# Nanobody recognition of a YceI-like protein

The target was a lipid/polyisoprenoid-binding YceI-like domain-containing protein from Bacteroidota.

Target sequence: MKKAIFLGAALSALTIVGCNNAPEADQAVTGEQQEAAATGGTAFNIDTTGSSVEWLGSKPVGQHNGLFKISEGNFSVENGSISAGSFVINTASLTDLDLKAGEGKEKLEGHLKSADFLDTDKFPTAKFEITSVAPLANDSSATHTISGNLTLKDSTKNISFPAKLTIADNNVQAQANFNIDRTLWGLYYGNDKSLGDKFIRPEVNIKLNITANKL

Starting nanobody, numbered sequentially rather than by an antibody scheme: QVQLVESGGGLVQAGGSLRLSCAASGRTYSIDAMGWFRQAQGKEREFVATIRWTDGKTYYTNSVKGRFTISRDDATNTVYLQMNSLKPEDTAIYYCAADEYFEGKTPYRADLYDYWGQGTQVTVSS

Predicted starting complex, target first:
Amino acid sequence: MKKAIFLGAALSALTIVGCNNAPEADQAVTGEQQEAAATGGTAFNIDTTGSSVEWLGSKPVGQHNGLFKISEGNFSVENGSISAGSFVINTASLTDLDLKAGEGKEKLEGHLKSADFLDTDKFPTAKFEITSVAPLANDSSATHTISGNLTLKDSTKNISFPAKLTIADNNVQAQANFNIDRTLWGLYYGNDKSLGDKFIRPEVNIKLNITANKL
Amino acid sequence: QVQLVESGGGLVQAGGSLRLSCAASGRTYSIDAMGWFRQAQGKEREFVATIRWTDGKTYYTNSVKGRFTISRDDATNTVYLQMNSLKPEDTAIYYCAADEYFEGKTPYRADLYDYWGQGTQVTVSS
């Protein structure tokens, strides 16, 4: 155990360089598409202005972060718990936050929207659709495990991640911070370790901060 | 910051060959593509060729296809332009250019390239 951790640190000098430079968050458990949860109970509409989806991508020597806009979405609440929900992202809404206008921002945004990445002309929307929500005990930062089908481009995969859900009579808040492997949805550009410092990591950090109000 | 230094220009007779080199230094990890433009006396700067770094895809203007070959050396962050079957109309100052977020739809747009070298003269005598 101690030597495996120490050898993991030495072996992880190769993987720890990846982990130390990769976004620090749990990797979402990814599998095949599942059946969507049945809708029922009380409907809540996502506040698209008050909600955010933040992305972060990285190389060994740098990173960029930005936002997507949610165009529509909802949750269903039954027996004091989220039972179903979905939201749609306008993929062309992708923005970069860390670069200044005229100093690379527009060029990076254009590249990420191109066929090298999201191909937003061909795939104008992405979708997340809840398949299950389960309580998560003994976690200081999360209350539930959310599973759902994430559609990016022409691929749909089920992802599972911890989330903090706050459910009140007229308001639902959901917060999550997890990584996905972009290559599972066909976003391969730059994912070649032989590129050295130009290598673009497969891990993309996603931060959700979603607010919804009772209809 | 990226700095680009060209070399390999000179005088050559029509039908001859030259090989241009451009070495990049500085923040080379930010470069997505490198290529060549040329400017003949009294004319606008025009696109010649570009290579995208991550996948090696190449782009050429029509007048040089089959005669010019662009290539790269990842270890030295150097791009090469092998120019064969040279014609008097190839006479120009050749400029190296680099781009951080290259989009292949508009390789000819000089205003979209972020970094430029000082140029090297190529003269093709008849």

Every structure and every verdict on binding here came from computation, not from experiment.

## Side chains of the three CDR loops

The first candidate, E to V at position 103 in the binder's CDR3, ranked worse than the starting design. E103 had only grazed target G110 and H111, yet with valine the complex could not be modelled reliably. Such faint contacts did not explain the loss.

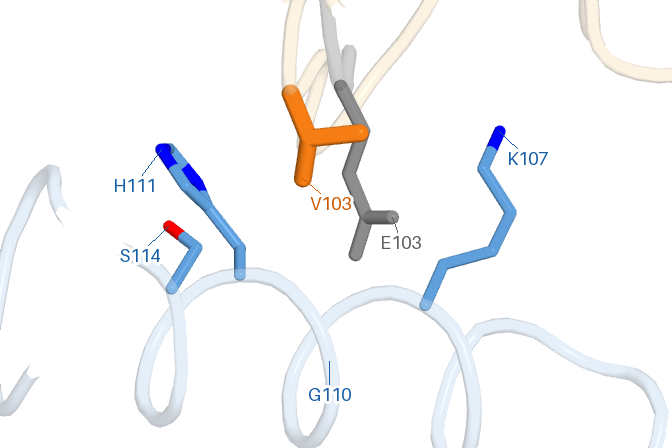
E to V at position 103 near target G110 and H111, with the old side chain gray, the new one orange and target residues blue. Throughout, dashed lines are the polar contacts of just the one model drawn; the text counts only contacts that most of the models share.

Substituting Y to R at position 29 in CDR1 left predicted affinity about the same, so tyrosine stayed. Arginine lay against target V61 and D197 as the ring had, and binder E103 settled against target H111. A long side chain could apparently stand in for the aromatic one.

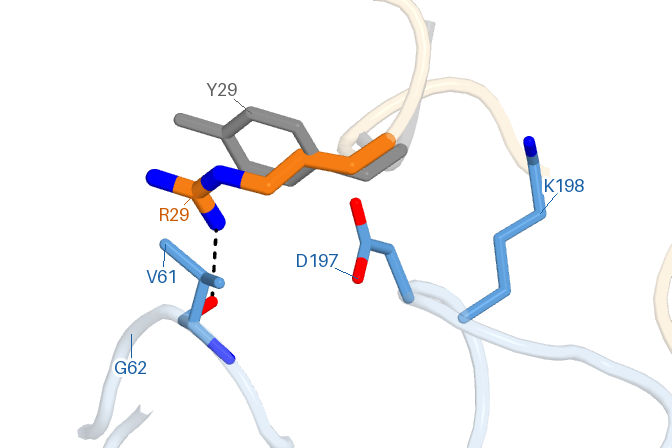
Y to R at position 29, beside target V61 and D197.

The predicted effect of D to T at position 32 in CDR1, with R to L at position 52 in CDR2, was negative. D32 had hydrogen-bonded to target Y189, while R52 had rested on that ring and formed a salt bridge with target D116. Both charges were removed and no dependable pose emerged, but neither substitution could be blamed alone.

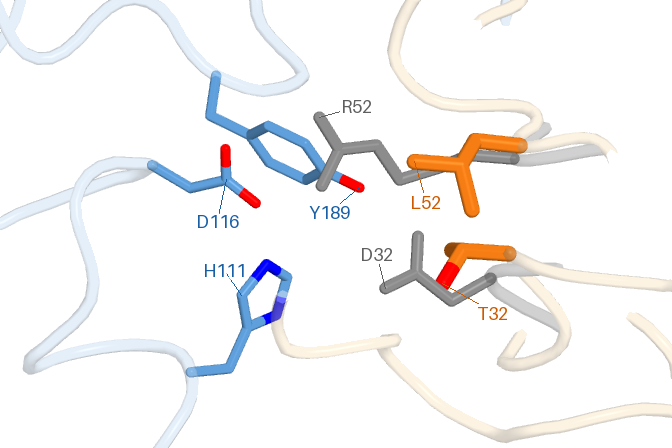
D to T at position 32 and R to L at position 52, overlaid on the earlier pose with target H111, D116 and Y189.

D to E at position 114 in CDR3 lowered predicted affinity. The aspartate had formed a salt bridge with target K107, whereas the glutamate variant could not be placed with confidence. Since the charge was preserved, side-chain length probably mattered.

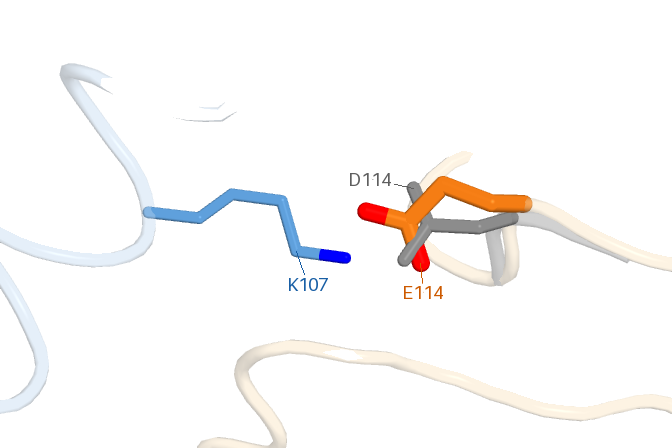
D to E at position 114, overlaid on the earlier pose with target K107.

A candidate carrying Y to D at position 101 in CDR3 ranked worse. Tyrosine had hydrogen-bonded to target H64 and lain against K107 and L108 on a target helix. Aspartate gave no reliable complex, plausibly because a small, charged group could not replace the ring's broad nonpolar surface.

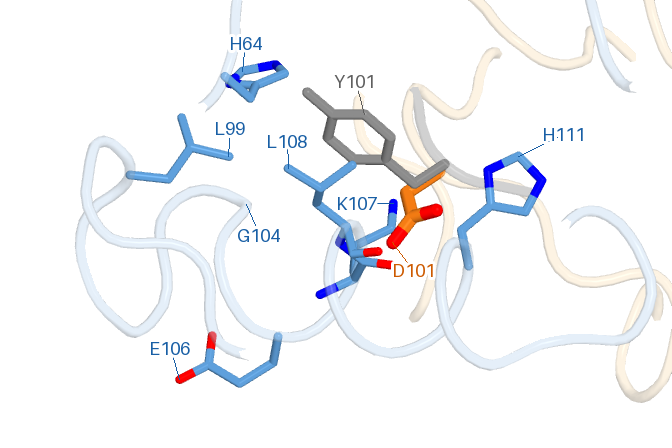
Y to D at position 101, overlaid on the earlier pose with target H64, K107 and L108.

On its own, R to Y at position 52 had a negative predicted effect, and the binding pose became uncertain. Tyrosine might in principle have packed against target Y189, but it offered no positive charge to target D116. The starting design remained the best so far.

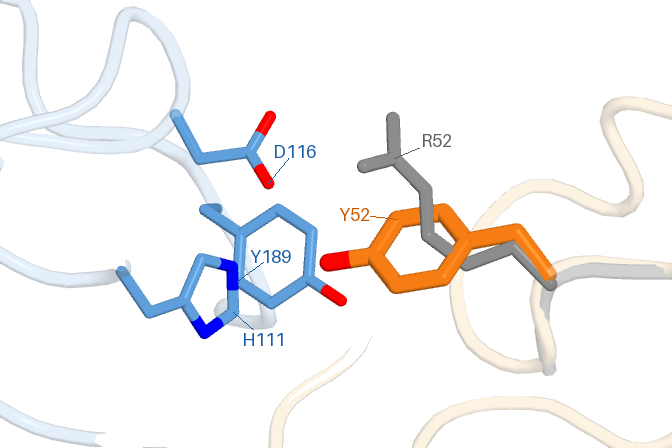
R to Y at position 52, overlaid on the earlier pose with target D116 and Y189.

Predicted affinity was lower for Y to I at position 29 combined with F to V at position 102 in CDR3. Y29 had leaned on target V61 and D197, while F102 had only brushed target H111. With smaller, branched residues replacing both rings, no convincing pose was found, and their separate effects remained unknown.

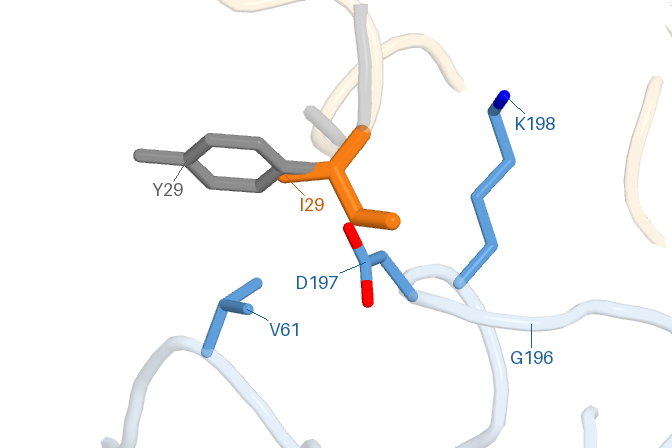
Y to I at position 29, overlaid on the earlier pose with target V61, D197 and K198.

## The surfaces around target H111 and K59

E to N at position 103 ranked better and was carried forward. Asparagine packed against target H111, which glutamate had scarcely reached. Backbone hydrogen bonds appeared from binder I31 to target K198 and from binder E100 to target K107, although binder Y29 left target D197. Taken with the valine result, this suggested that the site suited a compact polar residue, and that removing the charge was not enough.

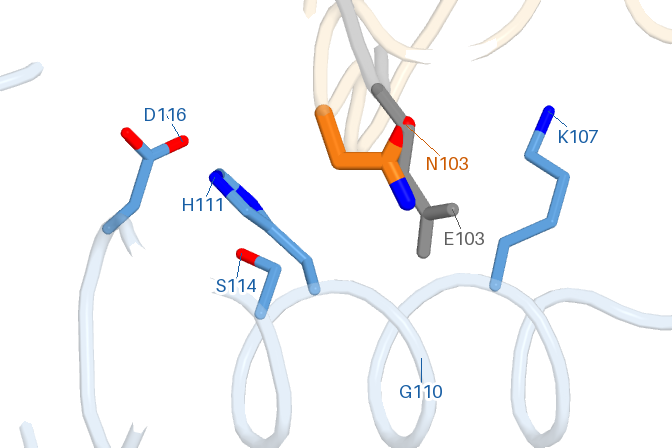
E to N at position 103, beside target K107, G110 and H111.

Added to that design, S to D at position 30 in CDR1 gave higher predicted affinity and became the best design so far. Serine had made only glancing contact with target K198, whereas aspartate formed a salt bridge with K59 on a target strand. Neighbouring binder Y29 gained a backbone hydrogen bond to the same lysine and returned to target D197. The new charge pair probably helped to seat the loop.

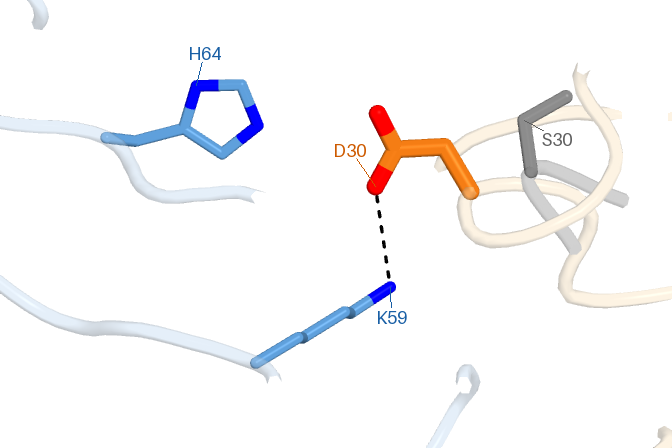
S to D at position 30, with target K59 and H64.

## The target loops bearing D116 and Y189

R to Q at position 52, together with D to P at position 111 in CDR3, ranked far worse. Glutamine hydrogen-bonded to target Y189, but the salt bridge to target D116 was gone. Hydrogen bonds from binder D32 to target Y189 and from binder I31 to target K198 also disappeared, although binder N77 gained one to K198. Binder position 111 made no lasting contact in either form. The missing charge was a plausible cause, but proline might also have strained CDR3.

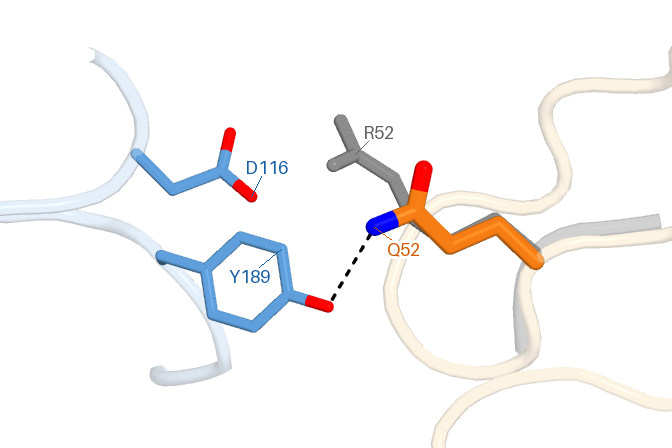
R to Q at position 52, with target D116 and Y189.

For I to V at position 31 in CDR1, together with T to V at position 54 in CDR2, the predicted effect was positive, and both were kept. V31 preserved the backbone hydrogen bond to target K198. V54 still lay against target Y189 but gave up threonine's hydrogen bond to it and the contact with target L195. Target H64 meanwhile switched hydrogen-bond partners from binder Y101 to binder D30. The threonine hydroxyl thus seemed dispensable, though the contacts did not clearly explain the gain or assign it to either substitution.

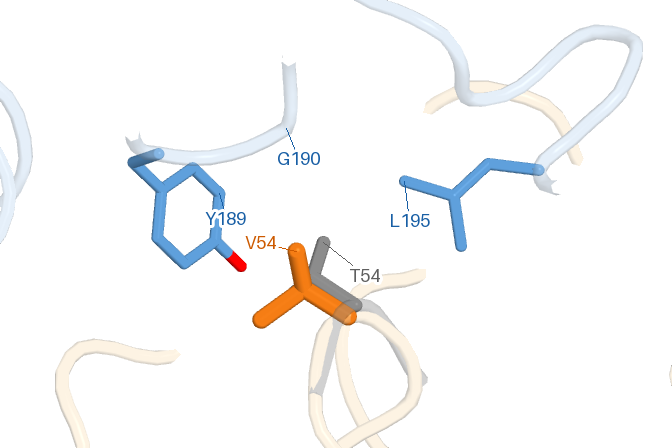
T to V at position 54, with target Y189, G190 and L195.

With D to E at position 32, predicted affinity was far lower than for the best design so far. The longer acid hydrogen-bonded to target H111 instead of Y189. Binder D30 lost its bond to target H64, and binder E100 and F102 lost their backbone bonds to target K107 and H111, respectively. One extra methylene apparently redirected the carboxylate and disturbed both CDR1 and CDR3.

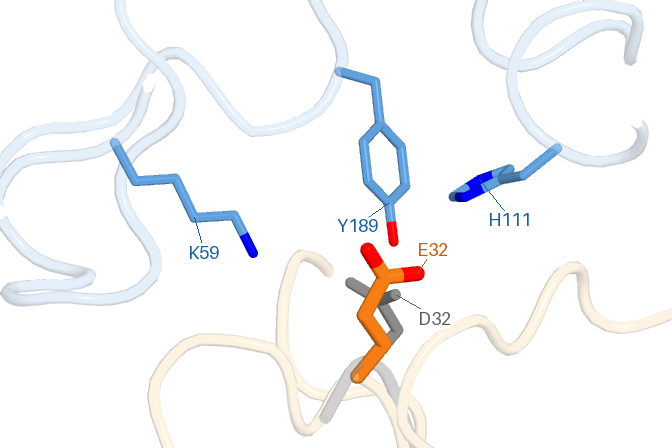
D to E at position 32, with target K59, H111 and Y189.

## CDR3 around target K107

The candidate with D to Y at position 114 ranked worse. Tyrosine rested on target G104 and hydrogen-bonded to its backbone, at the cost of the salt bridge to target K107. Binder V54 regained target L195, and target H64 switched back from binder D30 to Y101. Binder Y29 also left target G62, and binder D32 lost its bond to target Y189. As with glutamate earlier, the result suggested that a short acid suited this position.

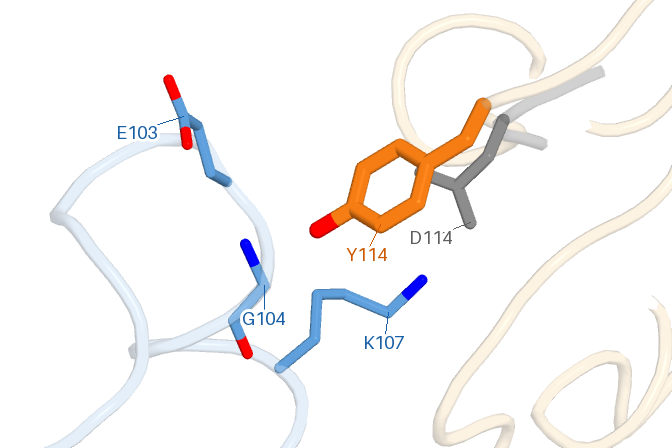
D to Y at position 114, with target E103, G104 and K107.

Pairing R to Y at position 52 with E to Q at position 100 in CDR3 had a negative predicted effect. Q100 kept the backbone hydrogen bond to target K107, but Y52 found no stable partner to replace target D116. Binder V31 and D32 lost their hydrogen bonds, binder N77 gained one to target K198, and binder F102 traded its backbone bond to target H111 for packing. Position 52 was the likelier cause, since the same substitution alone had ranked worse in the starting design.

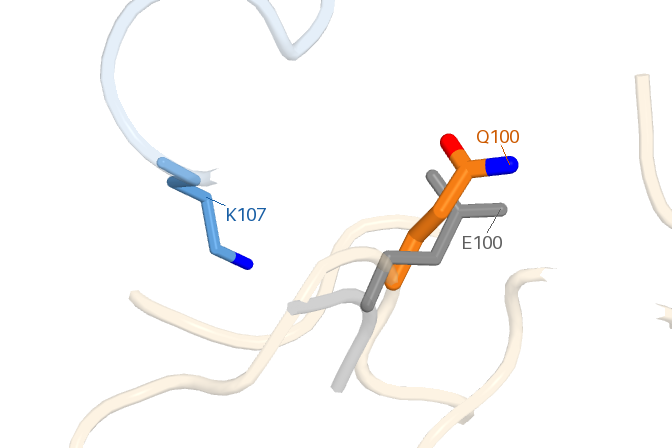
E to Q at position 100, with target K107.

## The interface as a whole

The best design overall ranked far better than the start and had a confidently predicted interface. It carried S to D at position 30, I to V at position 31, T to V at position 54 and E to N at position 103.

Final sequence: QVQLVESGGGLVQAGGSLRLSCAASGRTYDVDAMGWFRQAQGKEREFVATIRWVDGKTYYTNSVKGRFTISRDDATNTVYLQMNSLKPEDTAIYYCAADEYFNGKTPYRADLYDYWGQGTQVTVSS

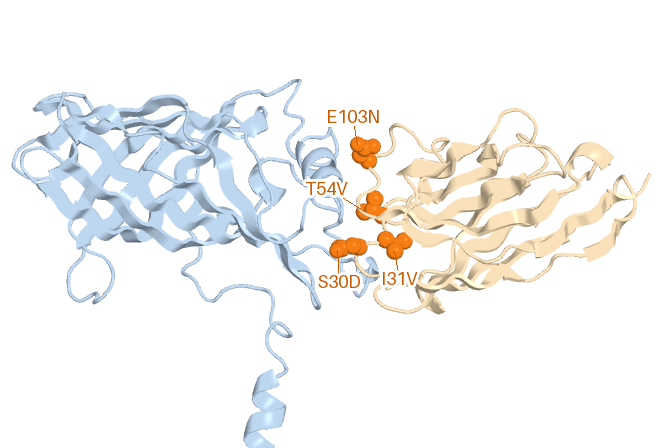
The final complex, with the target pale blue, the binder pale orange and side chains that differ from the start as orange spheres.

The predictions favored a binder that matched the target's charges: D30 facing target K59, R52 facing target D116, and D114 with the untested D99 facing target K107. They also favored aspartate at binder position 32, whose hydrogen bond to target Y189 was lost in several candidates that ranked worse.

Around these polar contacts, the preferred binder had a large side chain at position 29 against target V61, tyrosine at 101 against target K107 and L108, and asparagine at 103 against target H111. Valines at 31 and 54 were favored as a pair, and backbone hydrogen bonds tied CDR1 to target K59 and K198 and CDR3 to target K107 and H111. The predictions argued against removing the positive charge at binder position 52, replacing the ring at 101 with a small acid, placing valine at 103 or tyrosine at 114, and lengthening the aspartates at 32 or 114, even with their charge preserved.